Q: The target is a HigA-family addiction module antidote protein from Mycobacteriales.

Target sequence: MATSGTREPIHPGFVLRTEFLEPLGITAYALGRAIGVDLRRVYAIVKEERTISVDTGLRLSRALGVDQMYWINLQARYDAQVAAEELTDELNSIECLIAK

Starting nanobody, numbered sequentially: QVQLVEYGGGSVQAGGYLRLSCVASGSVSGLINIGWYRQAPGKERELVASILSSGRTIYADSVKGRFTISRDNAKNTVYLQMNSLKPEDTAVYYCAALSSSGGLLYYWGQGTQVTVSS

Every structure and binding outcome here is computed, not measured.

How does the first trial, N33T+L105H, rank against the starting binder?

A: Below it in predicted binding, so the parent sequence stays. The binder's Asn33, in CDR1, hydrogen-bonds to target Tyr70, while its Leu105, in CDR3, only grazes the target's N-terminal loop and Gln81. The variant has no reliable pose, and either substitution could be responsible.

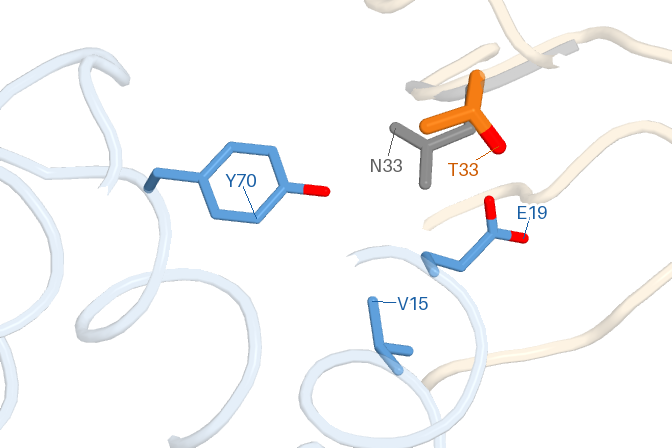
N33T is overlaid on the parent's pose near target Val15, Glu19 and Tyr70, with the old side chain gray, the new one orange and target residues blue. Here and below, any dashes link polar atoms that lie close in one sampled model; some don't hold up in repeat predictions, and the text doesn't count them.

Q: True or false: S50A+G103V weakens predicted binding.

A: True, and the pair is dropped. Alanine removes the CDR2 hydroxyl that bonds to target Glu19, and valine adds branching where a CDR3 glycine skims target Gln81. With no dependable model, their effects cannot be separated.

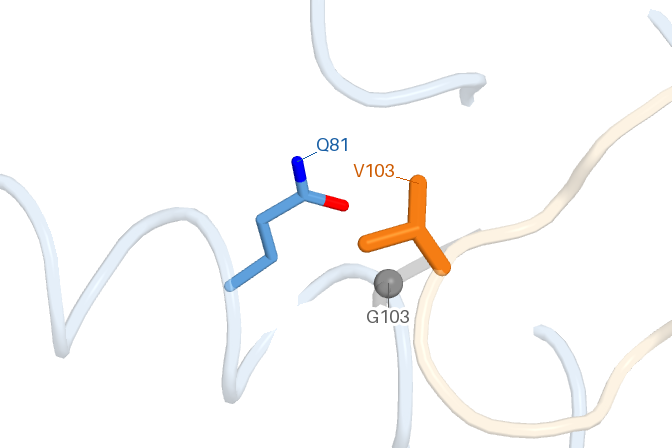
G103V is shown beside target Gln81.

Q: Does S100I+L105Y do anything to binding?

A: Yes, it strengthens predicted binding and becomes the parent sequence. The binder's Ile100 rests against target Arg77, as serine did, and adds a backbone hydrogen bond to it. Tyr105 turns leucine's glancing contact into packing on target Arg7, Glu8 and Gln81, with a hydrogen bond to Gln81. A broad ring with a polar tip plausibly suits this polar surface, though either substitution may supply the gain. The binder's Ser50 loses its bond to Glu19.

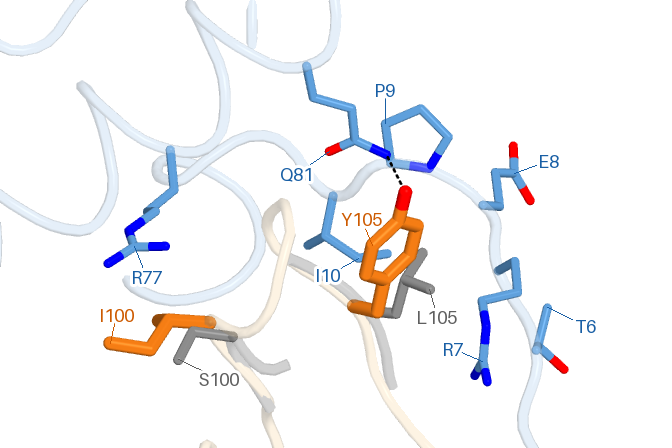
L105Y and S100I are shown with target Thr6 through Ile10, Arg77 and Gln81.

Q: Where does N33I+L104F rank against this parent?

A: Far below it in the predictions. The binder's Asn33 now bonds to target Glu19 and Tyr70, which isoleucine's side chain cannot do. Its Leu104 nestles against target Ile10, Pro12 and Leu74, with backbone bonds to Ile10 and Gln81. Both sites are altered, and no convincing pose emerges.

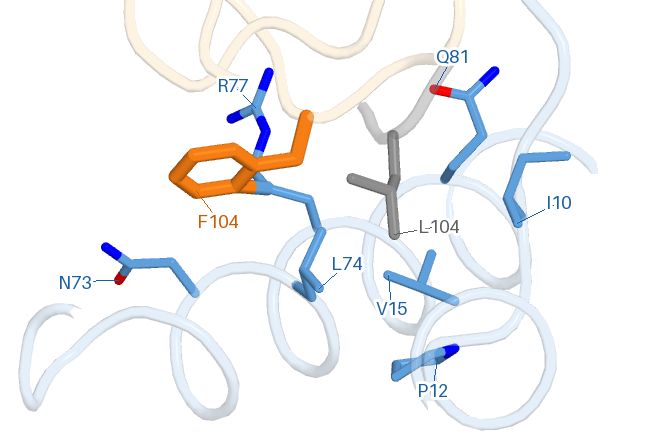
L104F is shown among target residues including Ile10, Pro12 and Leu74.

Q: True or false: S50E+Y107T lowers predicted affinity.

A: True. Glutamate puts a negative charge near target Glu19, which serine only brushes, so repulsion is possible. Threonine replaces a CDR3 tyrosine that packs against target Gly5 and Arg7 and bonds to Arg7. Without a trustworthy pose, both explanations remain open.

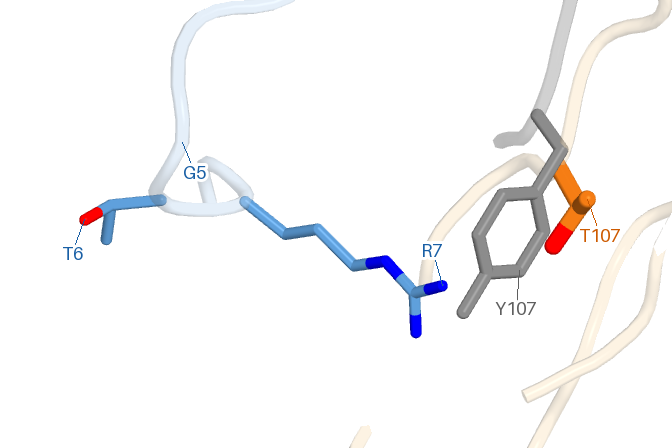
Y107T is shown beside target Gly5, Thr6 and Arg7.

Q: Does I58L+L104Y affect binding?

A: Yes, it is predicted to weaken it greatly, leaving no settled pose. The binder's Ile58, in CDR2, lies against target Phe20 and Leu24, and leucine changes its branching. Tyrosine brings a larger, polar-tipped ring to Leu104's hydrophobic site, a possible misfit.

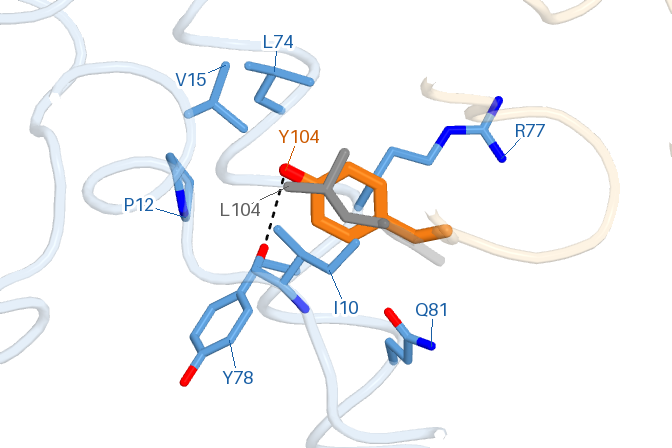
L104Y is shown among target residues including Ile10, Leu74 and Tyr78.

Q: How does G102L compare with the parent sequence?

A: About level in predicted binding, so it is not kept. Glycine at this CDR3 position skims target Arg77, and leucine merely skims Arg77 and Gln81. There seems to be room here but little to grip.

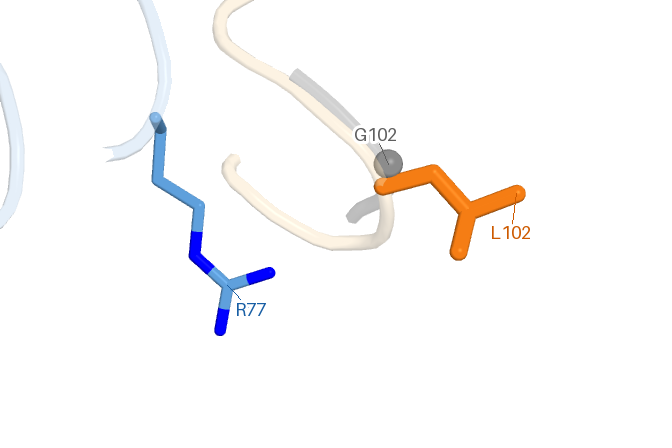
G102L is shown near target Arg77.

Q: True or false: N33V makes a weaker binder.

A: True, by prediction, and the pose becomes uncertain. Valine is near asparagine in size but cannot make its hydrogen bonds to target Glu19 and Tyr70. A branched, nonpolar group probably sits poorly beside those polar partners.

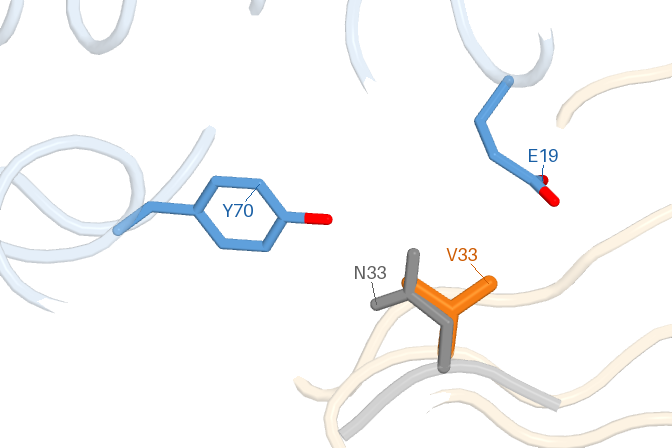
N33V is shown with target Glu19 and Tyr70.

Q: Does Y59W+G103F change anything?

A: Not really; predicted binding is about the same, and the parent stays. The binder's Trp59 grazes target Pro23 and Leu24, as tyrosine did. Phe103 gains packing on target Ala80, Gln81 and Ala84, and CDR2 picks up contacts, but neighboring Leu104 loses its backbone bonds to target Ile10 and Gln81. The gains and losses may cancel.

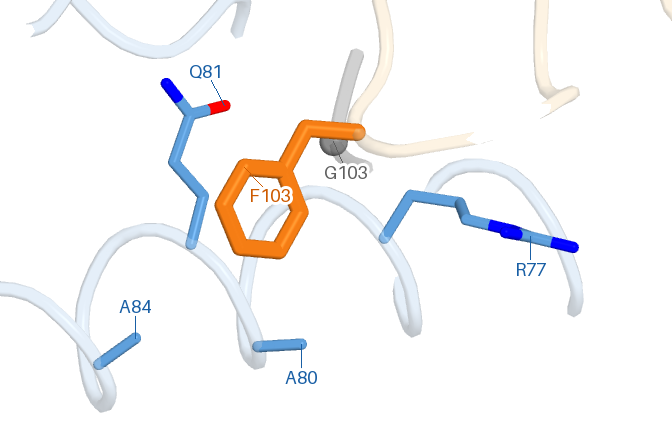
G103F is shown with target Arg77, Ala80, Gln81 and Ala84.

Q: Where does Y59P+L104F rank?

A: Far below the parent in the predictions, with no reliable pose. The binder's Tyr59 hardly meets the target, but proline could distort its strand. Phenylalanine again replaces the leucine lying against target Ile10 and Leu74.

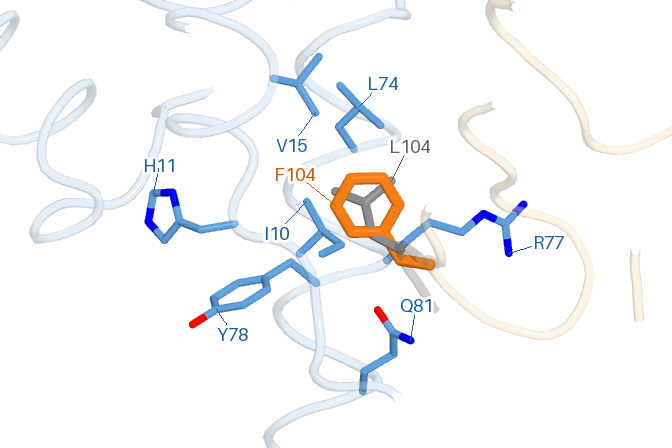
L104F is shown among target residues including Ile10, Val15 and Leu74.

Q: True or false: L104F alone weakens predicted binding.

A: True, and by a lot. This substitution could therefore account for the losses in the earlier pairs containing it. Phenylalanine is hydrophobic too, so shape is the likely problem: a rigid ring may not fit against target Ile10, Pro12 and Leu74 while preserving the backbone bonds. No dependable pose confirms this.

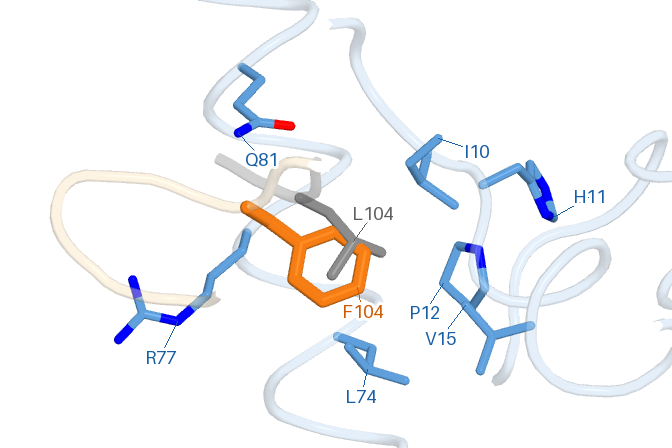
L104F is shown with target residues including Ile10, Pro12, Leu74 and Gln81.

Q: Does I100S+L104F have any effect?

A: Yes, predicted binding falls steeply and the pose is unresolved. Restoring the binder's original serine beside target Arg77 does not rescue Phe104, whose damage masks any effect of the serine.

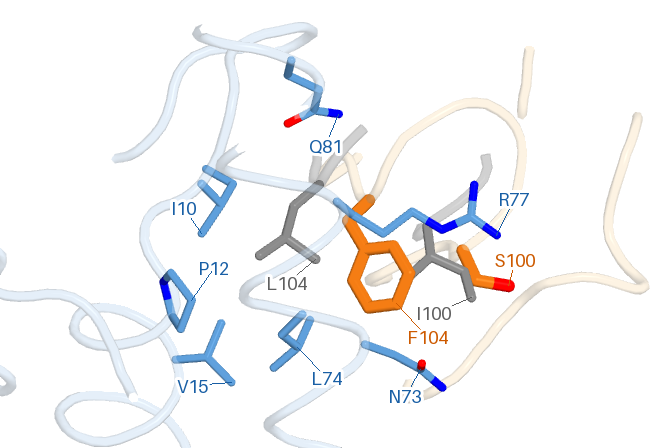
L104F and I100S are shown with target residues including Ile10, Leu74 and Arg77.

Q: How does N33K rank?

A: Far below the parent in predicted binding, without a credible pose. Lysine might seem a natural partner for target Glu19, but it is probably too long for the space where asparagine bridges Glu19 and Tyr70.

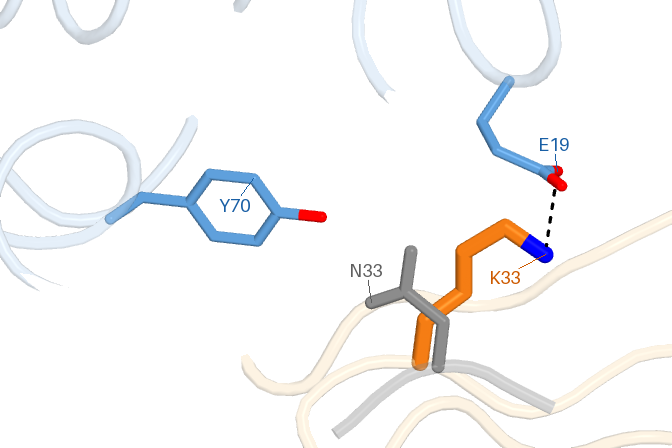
N33K is shown with target Glu19 and Tyr70.

Q: True or false: I32R+L52P reduces predicted affinity.

A: True, sharply. In the parent, binder Ile32 lightly touches target Tyr70 and Leu74, and binder Leu52 brushes Val66 and Tyr70. Such faint contacts don't explain the loss, and no firm pose results. A charge near hydrophobic residues or a proline straining CDR2 could be responsible.

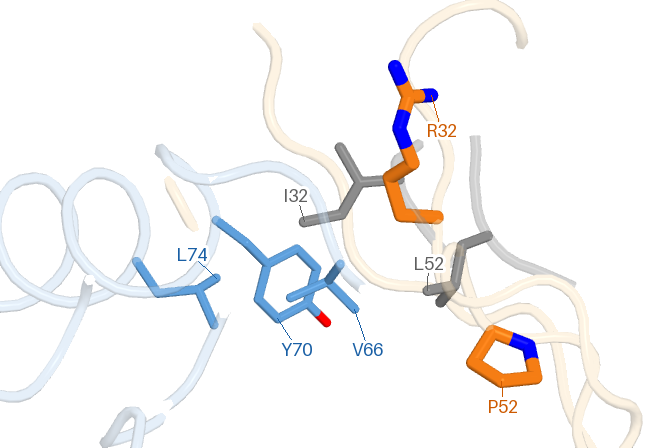
L52P and I32R are shown with target Val66, Tyr70 and Leu74.

Q: Does I100D do anything to binding?

A: Yes, it strengthens predicted binding and becomes the parent sequence. Aspartate keeps the packing against target Arg77 and trades the backbone hydrogen bond for a salt bridge. Matching arginine's positive charge is the likely benefit. The binder's Leu52 also settles onto target Val66 and Tyr70, and its Leu98 onto Ile10, although Leu104 loses its packing on Pro12.

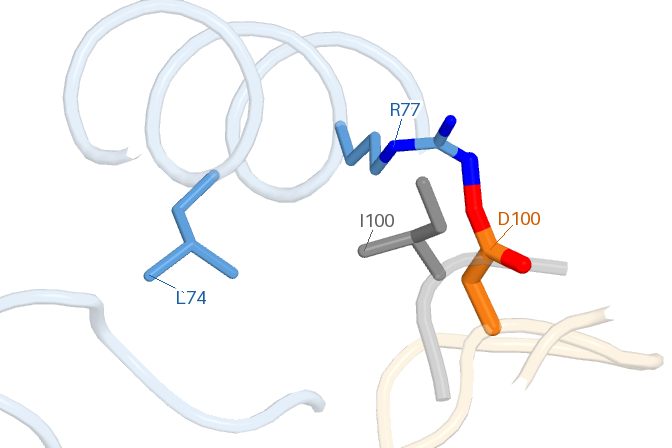
I100D is shown with target Leu74 and Arg77.

Q: Where does N33S+R56L rank against that parent?

A: Above it in the predictions, so both substitutions carry forward. The binder's Asn33 bonds to target Tyr70 in the parent, whereas Ser33 bonds to Glu19, which loses its bond from binder Tyr37. In CDR2, Arg56's contact with the backbone of target Gly65 gives way to Leu56 packing on Val66. A small hydroxyl and a hydrophobic pairing both make chemical sense, but neither is tested alone.

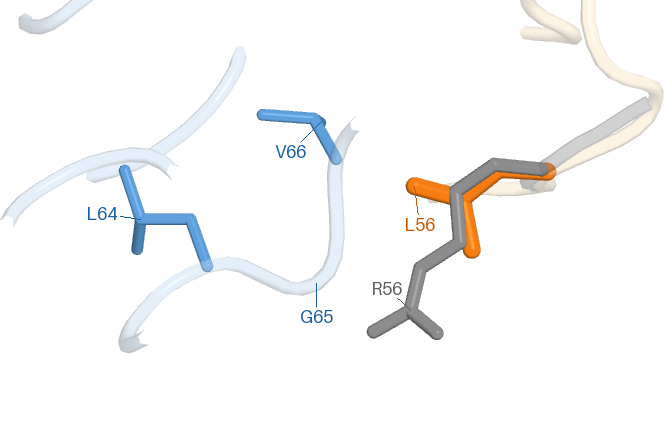
R56L is shown with target Leu64, Gly65 and Val66.

Q: True or false: L98T+Y107A weakens predicted binding.

A: True, severely, with no reliable pose. The binder's Leu98 covers target Ile10 and Val15, which shorter, more polar threonine would probably do less well. Tyr107 now only grazes target Arg7, but its removal may also contribute.

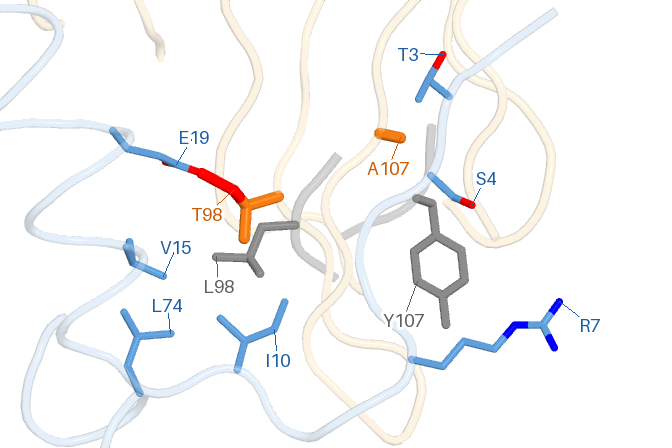
L98T and Y107A are shown with target residues including Arg7, Ile10 and Val15.

Q: Does Y106F+Y107N affect binding?

A: Yes, predicted binding is much weaker and the pose uncertain. The binder's Tyr106 packs on target Ile10, Phe14 and Glu19 and bonds to Glu19. Phenylalanine lacks that hydroxyl, while asparagine removes the neighboring ring near target Arg7. Neither change can be singled out.

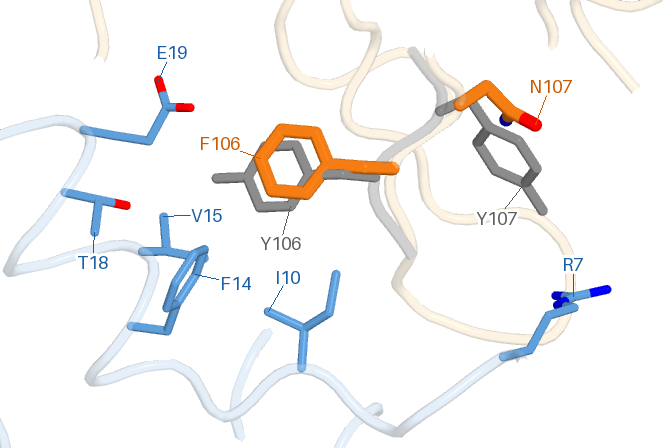
Y106F and Y107N are shown with target residues including Arg7, Phe14 and Glu19.

Q: How does Y59G+Y106L rank?

A: About level with the parent in predicted binding, so it is not adopted. The binder's Gly59 stays marginal beside target Pro23 and Leu24. Leu106 keeps the packing on target Ile10 and Phe14, and its backbone bonds to Glu8 instead of Arg7. Target Glu19 loses its bonds from binder positions 106 and 33, but binder Tyr37 now bonds to it and to Thr18, perhaps compensating. The hydroxyl at 106 is thus not always needed.

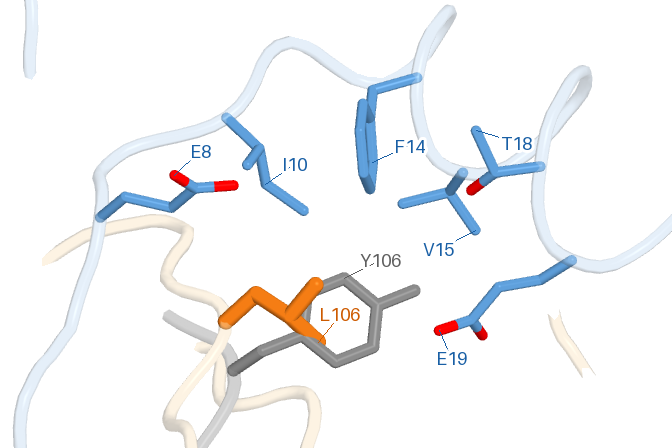
Y106L is shown with target residues including Glu8, Ile10, Phe14 and Glu19.

Q: Which design is best overall?

A: The one carrying N33S+R56L+S100D+L105Y relative to the start. It is predicted to bind far better, with moderate confidence in the modelled interface.

Final sequence: QVQLVEYGGGSVQAGGYLRLSCVASGSVSGLISIGWYRQAPGKERELVASILSSGLTIYADSVKGRFTISRDNAKNTVYLQMNSLKPEDTAVYYCAALSDSGGLYYYWGQGTQVTVSS

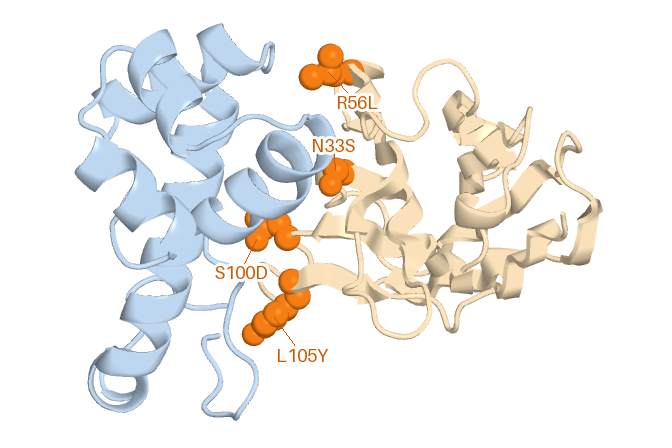
The final complex shows the target in pale blue, the binder in pale orange and the side chains changed from the start as orange spheres.

Q: What does this target want from a binder?

A: The predictions favor a CDR3 that covers the hydrophobic patch around target Ile10. Binder Leu104 is central, packing on Ile10, Leu74 and Tyr78 while its backbone bonds to Ile10 and Gln81. Leu98 and a tyrosine or leucine at 106 extend the cover to target Val15 and Phe14.

Around that patch, they favor aspartate at binder position 100 for target Arg77, and hydrogen-bond donors for Glu19, including a small polar residue at 33. The best design also has Tyr105 along the target's N-terminal loop, Leu56 on target Val66, and Ile58 on target Phe20 and Leu24. Binder positions 102 and 103 can accept bulk, without a predicted gain.

The predictions disfavor aromatic rings at binder position 104 and branched or long side chains at 33. Prolines in CDR2 and replacements of Tyr107 also warrant caution, though these appear only in paired substitutions.